# Reshaping a Nanobody Surface: Lessons from a PqqD Family Chaperone

The target is a PqqD family peptide modification chaperone from Cyanophyceae, and the starting binder is a nanobody.

Target sequence: MSVLKAAPAITVDSTVVCIGNQVSSSLEDGAVLLDLDSGVYYGLNSIGFYIWTLMKSPIRIGHLLSCLLEDYEVDPQVCEQEVLDLARSLASEGLIQVVTEACP

Starting binder sequence: QVQLQESGGGLVQPGGSLRLSCAASGRTSSIKAMSWFRQAPGKEREFVATAIGGFGLTFYADSVQGRFTVSRDNAKNTVYLQMNSLKPEDTAVYYCAITEGYGRARRPDYWGQGTQVTVSS

Structure prediction before any mutation:
């Protein structure tokens, strides 16, 4: 796949990383993120917050999926689709970015 | 191709609580976000809250932050809005909405018929 179709085309081969300035607070069943640049609050459940913490360093989506499947009892096909949807939503909000394929 | 059914509206005193529900039926596999909007008499419809996917990603308008909680039951394709510490300013028709795209600023693709919430002093 070429870089001509990279954004916002997030796939299992994409590498993503958090961008910007956020602070987080753990809750009993998830977390709250505050994006300091926009002042917007985001909520995530426990698994969603785990995914967020993995994205604090550049991570390939496929590797992220492997981590989730080792740690949680989930349907692999459902998990893949939900992770891709989450990543695309976070990218649309400007909270993560795709690292280009041409630049490791 | 998606039908939305809101419920849970009603009359409540200031400081009270209500819980709205919205169930989606039909072609639900394309749903990316389930959202709440509201429209007070004489005002434009405004965003309230949204819930995305199965990982609990949520967004809120500033006016409801800390008082309202949106949640989603993906198995039932149902979104909820728990409204606490209600104020007369919260009086509006509350609409459930579905987005097939991503992000809080996106225009909804499908709308419910709305449920009235009235907070009277």
């Amino acid at each position: 796949m070429s870089v001509l179709k990279a954004a916002p085309a997030i796939t299992v081969d994409s590498t993503v990383v958090c961008i910007g300035n956020q602070v987080s607070s753990s809750l009993e069943d998830g977390a709250v993120l505050l994006d300091l640049d926009s002042g917007v609050y985001y909520g995530l459940n426990s698994i969603g917050f785990y995914i967020w913490t993995l994205m604090k360093s550049p991570i390939r989506i496929g590797h992220l999926l492997s981590c989730l499947l080792e740690d949680y009892e989930v349907d692999p096909q459902v998990c893949e689709q939900e992770v891709l949807d989450l990543a695309r939503s976070l990218a649309s909000e400007g909270l993560i970015q795709v690292v280009t394929e041409a630049c490791p | 191709q998606v039908q939305l059914q809101e419920s849970g509206g009603g009359l409540v005193q200031p400081g009270g609580s209500l819980r709205l529900s919205c169930a989606a039926s039909g072609r639900t596999s394309s749903i990316k976000a389930m959202s709440w909007f509201r429209q007070a008499p004489g005002k434009e419809r405004e965003f309230v809250a949204t819930a995305i996917g199965g990982f609990g990603l949520t967004f809120y308008a500033d006016s409801v932050q800390g008082r309202f909680t949106v949640s989603r039951d993906n198995a039932k394709n149902t979104v909820y809005l728990q409204m606490n510490s209600l104020k007369p300013e919260d009086t509006a028709v509350y609409y459930c909405a579905i987005t097939e795209g991503y992000g809080r600023a996106r225009r909804p693709d499908y709308w419910g018929q709305g449920t009235q919430v009235t907070v009277s002093s």

Every structure and every outcome below was computed by a model, not measured at the bench. Residues are numbered sequentially along each chain.

## Valine in place of Phe55

The first candidate carried a single change in CDR2, valine in place of Phe55. In the starting design, which served as the first reference, the Phe55 side chain lay against the target's Ile47, Gly48, Ile51, Glu82, Val83 and Leu86. Its backbone also shared a hydrogen bond with the backbone of the target's Asn45.

The candidate underperformed the reference in silico, so Phe55 stayed. The model gave no placement of the valine variant firm enough to read contacts from. A likely reason is size: valine is smaller than phenylalanine and has no aromatic ring, so it would cover less of this largely greasy patch.

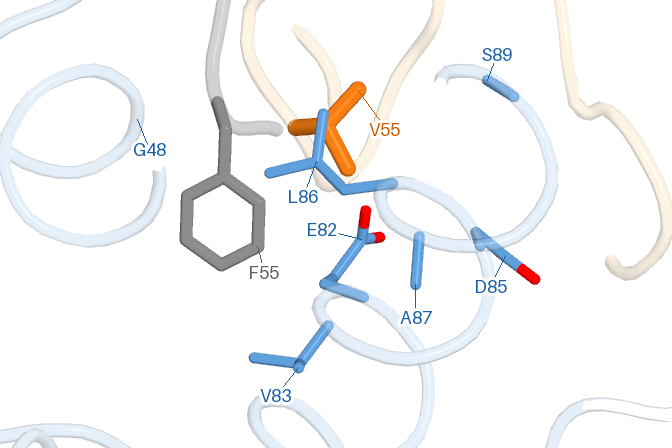
Valine in place of Phe55, laid onto the earlier design's pose, with the old side chain in gray, the new one in orange and target residues including Gly48, Glu82, Val83 and Leu86 in blue. Here and below, any dashes link polar atoms that lie close in one sampled model; the description keeps to bonds found in a majority of the models.

## Serine in place of Gly56 and aspartate in place of Tyr102

Two changes came together here: serine in place of Gly56 in CDR2, and aspartate in place of Tyr102 in CDR3. Gly56 only skimmed the target's Gly43, Leu44 and Asn45. Tyr102 did more, making a hydrogen bond to the target's Asp85 and resting against Asp85 and Arg88.

Predicted affinity was lower than the reference's, and neither change was kept. No reliable pose emerged, so the new contacts are unknown. Aspartate would put a negative charge near the target's own Asp85, which may have hurt, but the pair doesn't show which change mattered more.

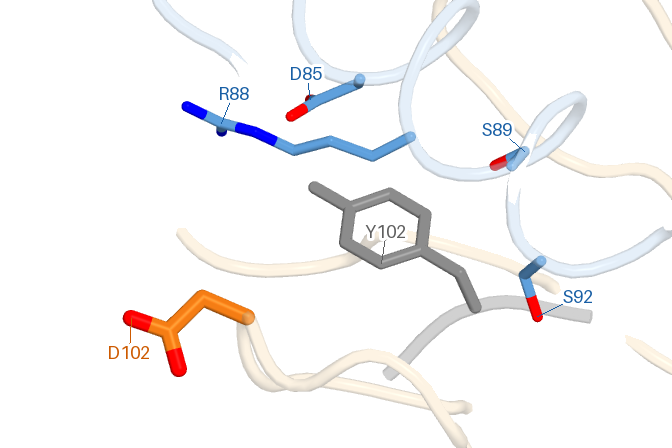
Aspartate in place of Tyr102, laid onto the earlier design's pose, near the target's Asp85, Arg88, Ser89 and Ser92.

## Methionine in place of Ile52 and tyrosine in place of Leu57

Both changes fell in CDR2: methionine in place of Ile52 and tyrosine in place of Leu57. Ile52 touched the target's Ser89, while Leu57 nestled among Tyr42, Leu44, Leu86 and Leu90.

By the model, this candidate was less likely to bind than the reference, which again stood unchanged. The interface was not predicted with confidence, so there are no new contacts to compare. One plausible cost is tyrosine's polar hydroxyl, brought into a mostly hydrophobic neighborhood, although the methionine may have contributed too.

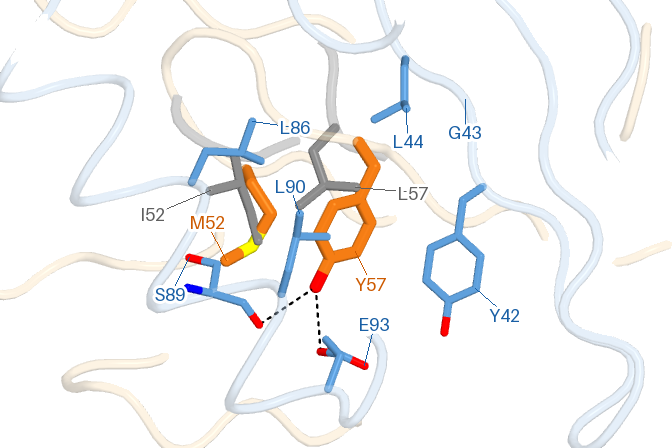
Tyrosine in place of Leu57 and methionine in place of Ile52, shown with target residues including Tyr42, Leu44, Leu86 and Leu90.

## Phenylalanine in place of Leu57

This candidate made one change, phenylalanine in place of Leu57, at the same CDR2 position among the target's Tyr42, Leu44, Leu86 and Leu90.

It outperformed the reference in silico and became the new reference, with Phe57 carried forward. The phenylalanine kept all four of leucine's neighbors and added the target's Ser89, Glu93 and Leu95. Elsewhere, the backbone of Gly103 in CDR3 gained a hydrogen bond to the target's Ser92. The larger aromatic side chain probably helped by covering more of the target's surface, at least in this version of the binder.

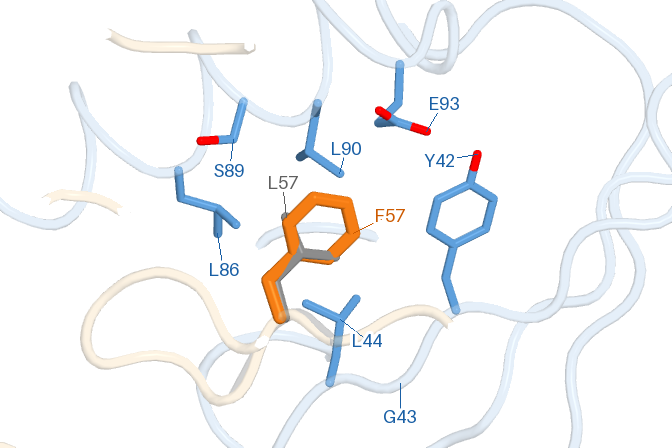
Phenylalanine in place of Leu57, shown with target residues including Tyr42, Leu44, Leu86, Ser89 and Leu90.

## Leucine in place of Ile52 and proline in place of Tyr102

Next came leucine in place of Ile52, which had touched the target's Ser89, together with proline in place of Tyr102, which had contacted Asp85 and Arg88 and made a hydrogen bond to Asp85.

Predicted affinity was higher than the reference's. Leu52 and Pro102 were both carried forward alongside Phe57. Leu52 now met the target's Leu86. Pro102 still lay against Asp85 and Arg88 but gave up the tyrosine's hydrogen bond. Lys32 in CDR1 came to rest against Asp85, while Phe57 lost Glu93 and Leu95. Proline's restricted backbone may have steadied the loop, but the two changes were not tested apart.

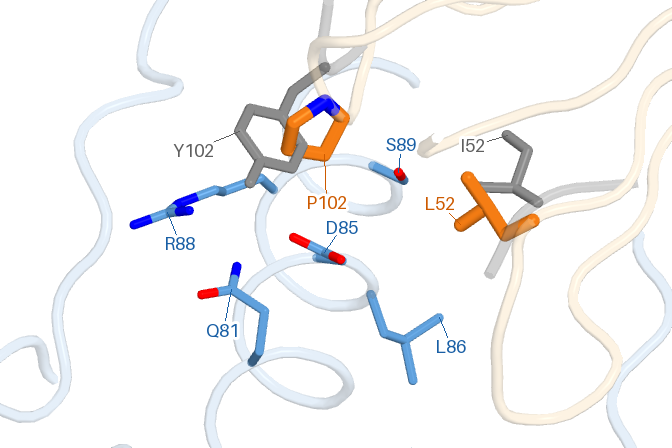
Proline in place of Tyr102 and leucine in place of Ile52, shown with target residues including Asp85, Leu86, Arg88 and Ser89.

## Tyrosine in place of Lys32 and alanine in place of Arg106

This pair removed two positive charges, with tyrosine in place of Lys32 in CDR1 and alanine in place of Arg106 in CDR3. In the reference, Lys32 formed a salt bridge with the target's Asp85 and lay against it. Arg106 formed a salt bridge with the target's Glu93.

The candidate fell far below the reference in silico, and both original residues were retained. The model offered no trustworthy pose. Losing both charge pairings at once is a reasonable explanation, though how the loss divides between the two positions can't be told.

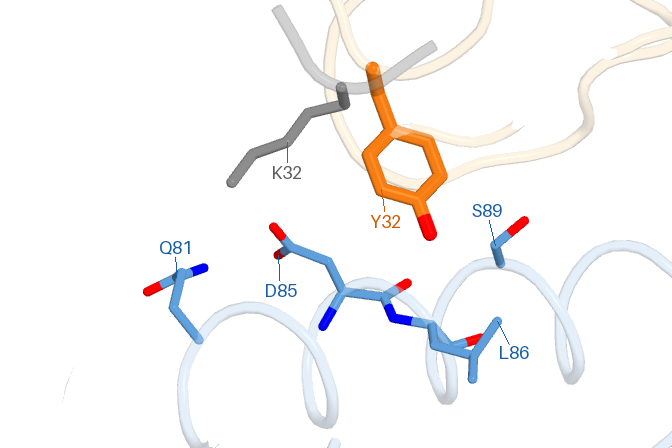
Tyrosine in place of Lys32, shown with the target's Gln81, Asp85, Leu86 and Ser89.

## Valine in place of Phe57 and asparagine in place of Pro102

Here valine took the place of Phe57 and asparagine the place of Pro102. Phe57 was in contact with the target's Tyr42, Leu44, Leu86, Ser89 and Leu90; Pro102 rested against Asp85 and Arg88.

By the model, the candidate was much less likely to bind than the reference, so neither change went forward. Its placement was too uncertain to list contacts. Valine's short side chain would reach less of the hydrophobic surface around position 57, which may be part of the trouble. The asparagine's share remains open.

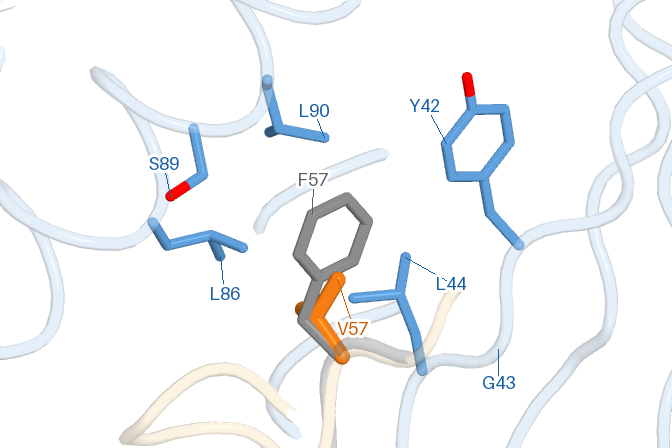
Valine in place of Phe57, laid onto the earlier design's pose, near target residues including Tyr42, Leu44, Leu86 and Leu90.

## Leucine in place of Phe57 and tyrosine in place of Pro102

Both changes restored residues from the starting design: leucine in place of Phe57 and tyrosine in place of Pro102. The residues being replaced had the same contacts as in the previous comparison, with Phe57 against Tyr42, Leu44, Leu86, Ser89 and Leu90, and Pro102 against Asp85 and Arg88.

Predicted affinity dropped sharply below the reference's, and the reference stood. Yet Leu57 kept all its predecessor's neighbors except Ser89, and Tyr102 touched Ala7 as well as Asp85 and Arg88. The backbone of Gly54 even gained a hydrogen bond to Glu82. On the other side of the ledger, Phe59 lost contact with Glu93, and Arg106 lost its salt bridge to that residue. These mixed contacts don't account for so large a drop.

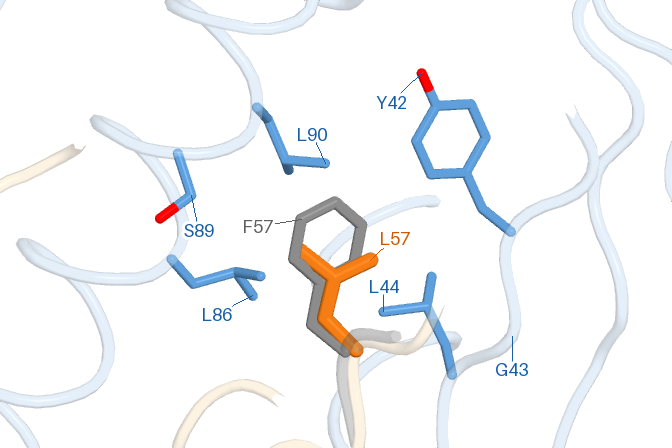
Leucine in place of Phe57, shown with target residues including Tyr42, Leu44, Leu86 and Leu90.

## Leucine in place of Gly56 and arginine in place of Pro102

This candidate had leucine in place of Gly56, which just grazed the target's Gly43, Leu44 and Asn45, and arginine in place of Pro102, which lay against Asp85 and Arg88.

It underperformed the reference by a wide margin in silico, and both changes were dropped. No dependable pose was available. Glycine has no side chain, so leucine adds considerable bulk where the binder passes close to the target, and a clash is possible. The arginine could equally have played a part.

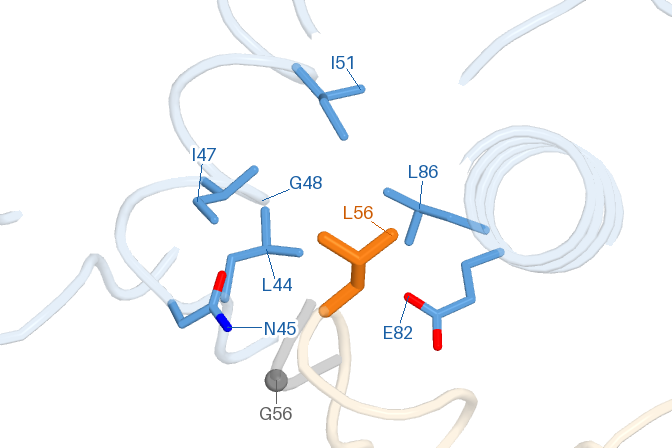
Leucine in place of Gly56, laid onto the earlier design's pose, near target residues including Leu44, Asn45, Ile47 and Glu82.

## Serine in place of Gly54

One change was made in CDR2, serine in place of Gly54. The glycine had only slight contact with the target's Glu82.

The candidate came out level with the reference, which was kept. The serine side chain did form a hydrogen bond to the backbone of Glu82 and rested against that residue. Polar groups must give up water to make such a bond, which may be why the new contact brought no clear predicted gain.

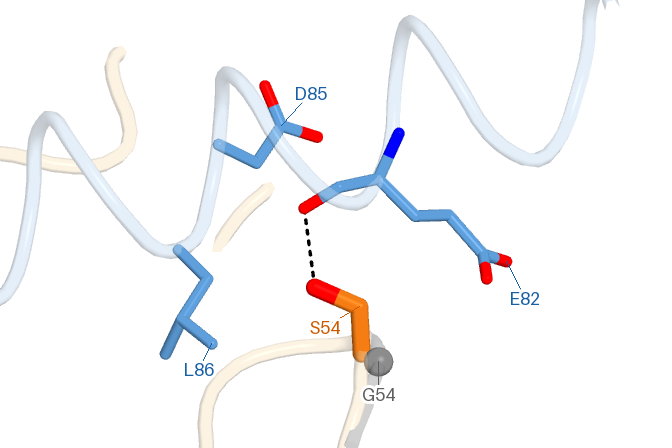
Serine in place of Gly54, shown with the target's Glu82, Asp85 and Leu86.

## Glycine in place of Leu52 and leucine in place of Phe57

Two CDR2 side chains were cut back, with glycine in place of Leu52 and leucine in place of Phe57. Leu52 touched the target's Leu86, and Phe57 spanned Tyr42, Leu44, Leu86, Ser89 and Leu90.

By the model, the candidate was less likely to bind than the reference, and Leu52 and Phe57 remained. Gly52 had no lasting contact with the target, while Leu57 held on to only Leu44 and Leu86. The loss of hydrophobic surface probably explains the lower ranking, without showing which position cost more.

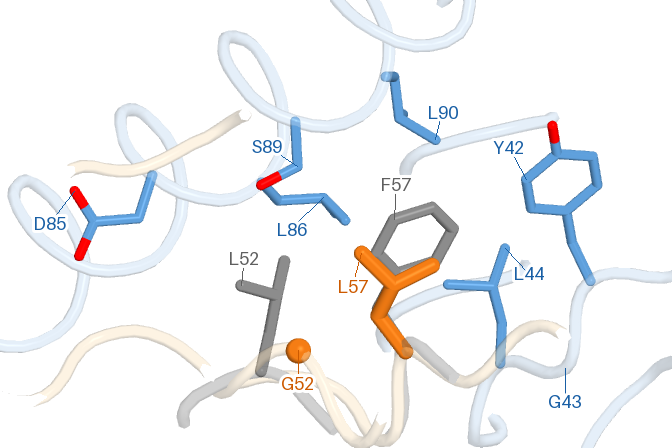
Leucine in place of Phe57 and glycine in place of Leu52, shown with target residues including Tyr42, Leu44, Leu86 and Leu90.

## Leucine in place of Phe57 and glycine in place of Phe59

Leucine again took the place of Phe57, this time with glycine in place of Phe59, near the end of CDR2. Phe59 lay against the target's Tyr42 and Glu93.

This candidate outperformed the reference in silico. Leu57 and Gly59 were carried forward, joining Leu52 and Pro102. The whole pose shifted. Leu57 met Tyr42, Leu44, Leu86 and Leu90, while Gly59 merely brushed Val40, Tyr41 and Tyr42. The binder's Phe47 reached Val40, and Leu52 exchanged Leu86 for Tyr42 and Glu93. Lys32 lost its contact and salt bridge with Asp85. Removing the bulky Phe59 may have let the binder settle differently.

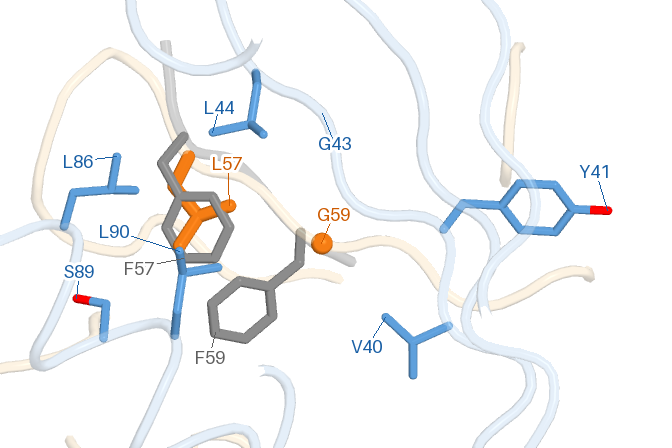
Leucine in place of Phe57 and glycine in place of Phe59, shown with target residues including Val40, Tyr41, Leu44 and Leu86.

## Glycine in place of Pro102 and tyrosine in place of Arg106

Two CDR3 changes followed: glycine in place of Pro102 and tyrosine in place of Arg106. In the shifted pose, the backbone of Pro102 made a hydrogen bond to the target's Ser92, and Arg106 lay against Val40.

Predicted affinity was lower, and the reference held. Tyr106 still covered Val40, but Gly102 had only a glancing contact with Ser92. Glycine is more flexible than proline, which may have made the loop harder to hold in place.

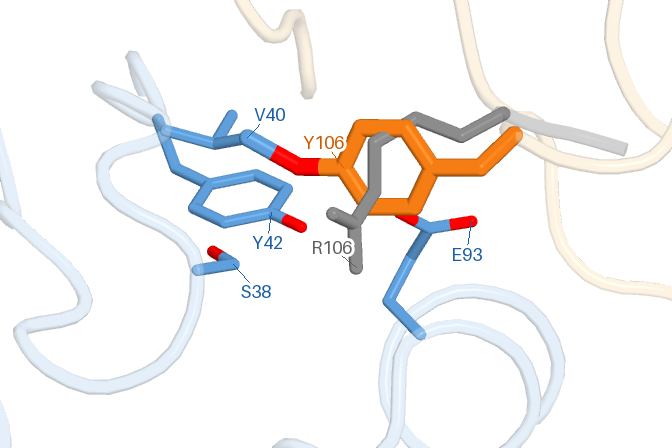
Tyrosine in place of Arg106, shown with the target's Ser38, Val40, Tyr42 and Glu93.

## Tyrosine in place of Phe55 and leucine in place of Pro102

This candidate combined tyrosine in place of Phe55 with leucine in place of Pro102. Phe55 still filled the patch formed by the target's Ile47, Gly48, Ile51, Glu82, Val83 and Leu86, with backbone hydrogen bonds to Asn45 and Glu82. Pro102 had its backbone hydrogen bond to Ser92.

The candidate underperformed in silico, and neither change was kept. Tyr55 reproduced all of phenylalanine's contacts, but Leu102 only skimmed Ser92. The lost hydrogen bond is one possible reason, though tyrosine's added hydroxyl can't be excluded.

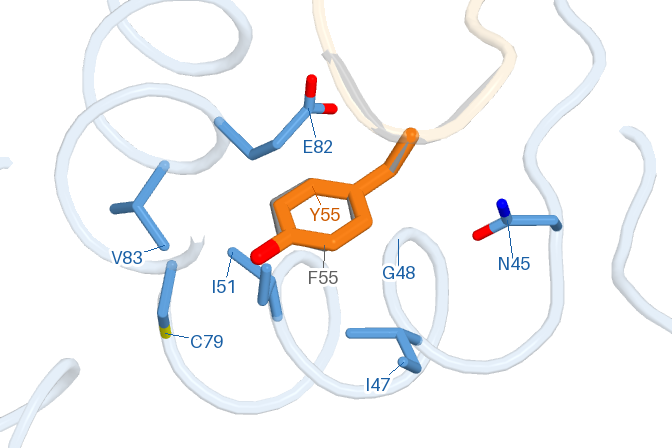
Tyrosine in place of Phe55, shown with target residues including Asn45, Ile47, Ile51, Glu82 and Val83.

## Phenylalanine in place of Leu57

Phenylalanine returned in place of Leu57, now with Gly59 in the background. The leucine touched the target's Tyr42, Leu44, Leu86 and Leu90.

The model ranked the candidate and the reference about equal, so Leu57 stayed. Phe57 regained Ser89, Glu93 and Leu95, yet the wider contact brought no clear advantage. The comparison is still instructive: this candidate differed from the earlier Phe57 reference only by Gly59, which suggests that Gly59 accounted for most of the gain seen when the two changes arrived together.

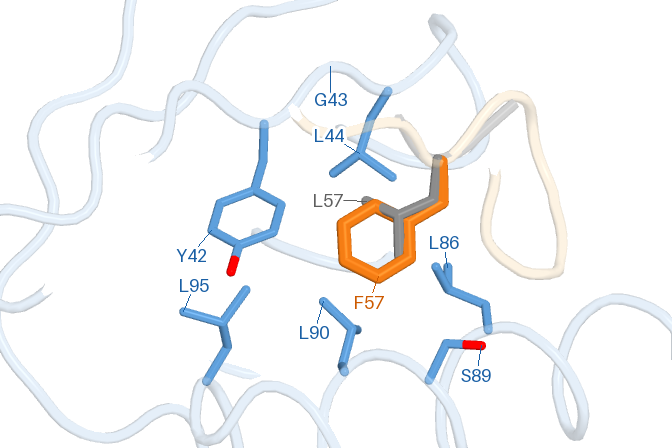
Phenylalanine in place of Leu57, shown with target residues including Tyr42, Leu44, Leu86, Leu90 and Leu95.

## Leucine in place of Phe55 and leucine in place of Thr58

Leucine replaced two CDR2 residues, Phe55 and Thr58. Phe55 had the broad contacts described above, and Thr58 shared a backbone-to-backbone hydrogen bond with the target's Gly43.

By the model, this candidate was less likely to bind, and the reference was unchanged. Leu58 preserved the bond to Gly43. Leu55 kept backbone hydrogen bonds to Asn45 and Glu82, but its side chain touched only Glu82, and Leu52 lost Ser89. Leucine lacks the flat ring of phenylalanine, which may explain the poorer coverage at position 55.

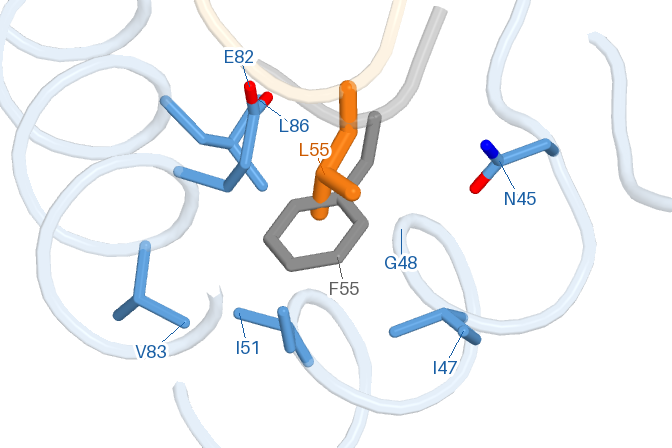
Leucine in place of Phe55, shown with target residues including Asn45, Ile47, Ile51, Glu82 and Leu86.

## Glycine in place of Leu52

The last candidate tested glycine in place of Leu52 on its own. Leu52 lay against the target's Tyr42, Ser89 and Glu93.

Predicted affinity was far lower than the reference's, and Leu52 was kept. Gly52 made only faint contact with Ser89. Backbone hydrogen bonds from Phe55 to Glu82 and from Ala105 to Glu93 disappeared. Arg106 regained a salt bridge with Glu93 but left Val40. With a single change, the loss can be traced to position 52, most likely because glycine has no side chain to fill the space.

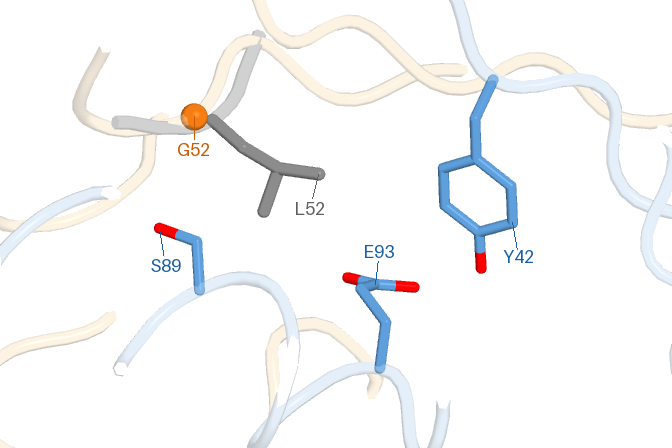
Glycine in place of Leu52, shown with the target's Tyr42, Ser89 and Glu93.

## The best design

The overall best was the reference that stood through these last comparisons. It differs from the start by leucine in place of Ile52, glycine in place of Phe59 and proline in place of Tyr102, and the model ranked it far above the starting design.

Final binder sequence: QVQLQESGGGLVQPGGSLRLSCAASGRTSSIKAMSWFRQAPGKEREFVATALGGFGLTGYADSVQGRFTVSRDNAKNTVYLQMNSLKPEDTAVYYCAITEGPGRARRPDYWGQGTQVTVSS

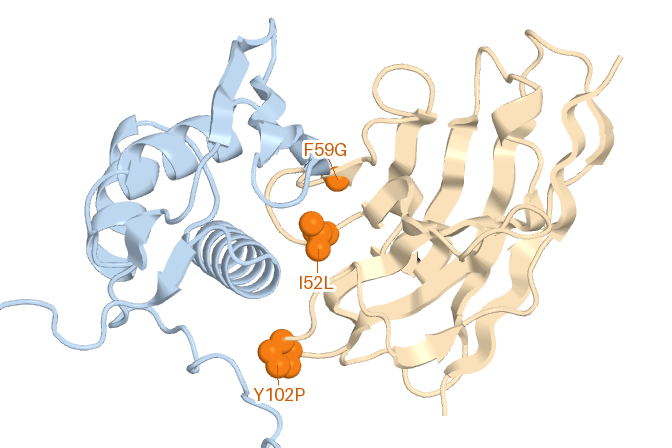
The whole final complex, with the target in pale blue, the binder in pale orange and the side chains that differ from the start as orange spheres.

## What this target wants from a binder

The predictions favor a CDR2 loop that presents hydrophobic side chains to the target. Position 55 is the anchor and favors phenylalanine, which sits over Ile47, Gly48, Ile51, Val83 and Leu86. Valine alone lowered the ranking there; tyrosine and leucine also did poorly, but each came with a second change.

Position 57 favors a large hydrophobic residue. Phenylalanine beat leucine in the starting design but only matched it once Gly59 was present. Valine and tyrosine appeared only in pairs that ranked lower. Position 52 favors leucine, and glycine there was costly even as a lone change. At position 59, by contrast, less is better: the predictions favor glycine over the bulky phenylalanine.

In CDR3, proline is the favored residue at position 102. Every replacement for it ranked lower, though always alongside another change. Positive charge at positions 32 and 106 suits the target's Asp85 and Glu93, and removing both charges together was very costly. Even so, the final design shows neither salt bridge, so their value may depend on the pose.

What to avoid, then, is shrinking the side chains at positions 52 and 55, and probably adding bulk at position 56, where both replacements for glycine sat in pairs that ranked lower. The broader lesson is that more contacts don't guarantee a better prediction: serine at position 54 and phenylalanine at position 57 in the final setting both added contacts without a clear gain.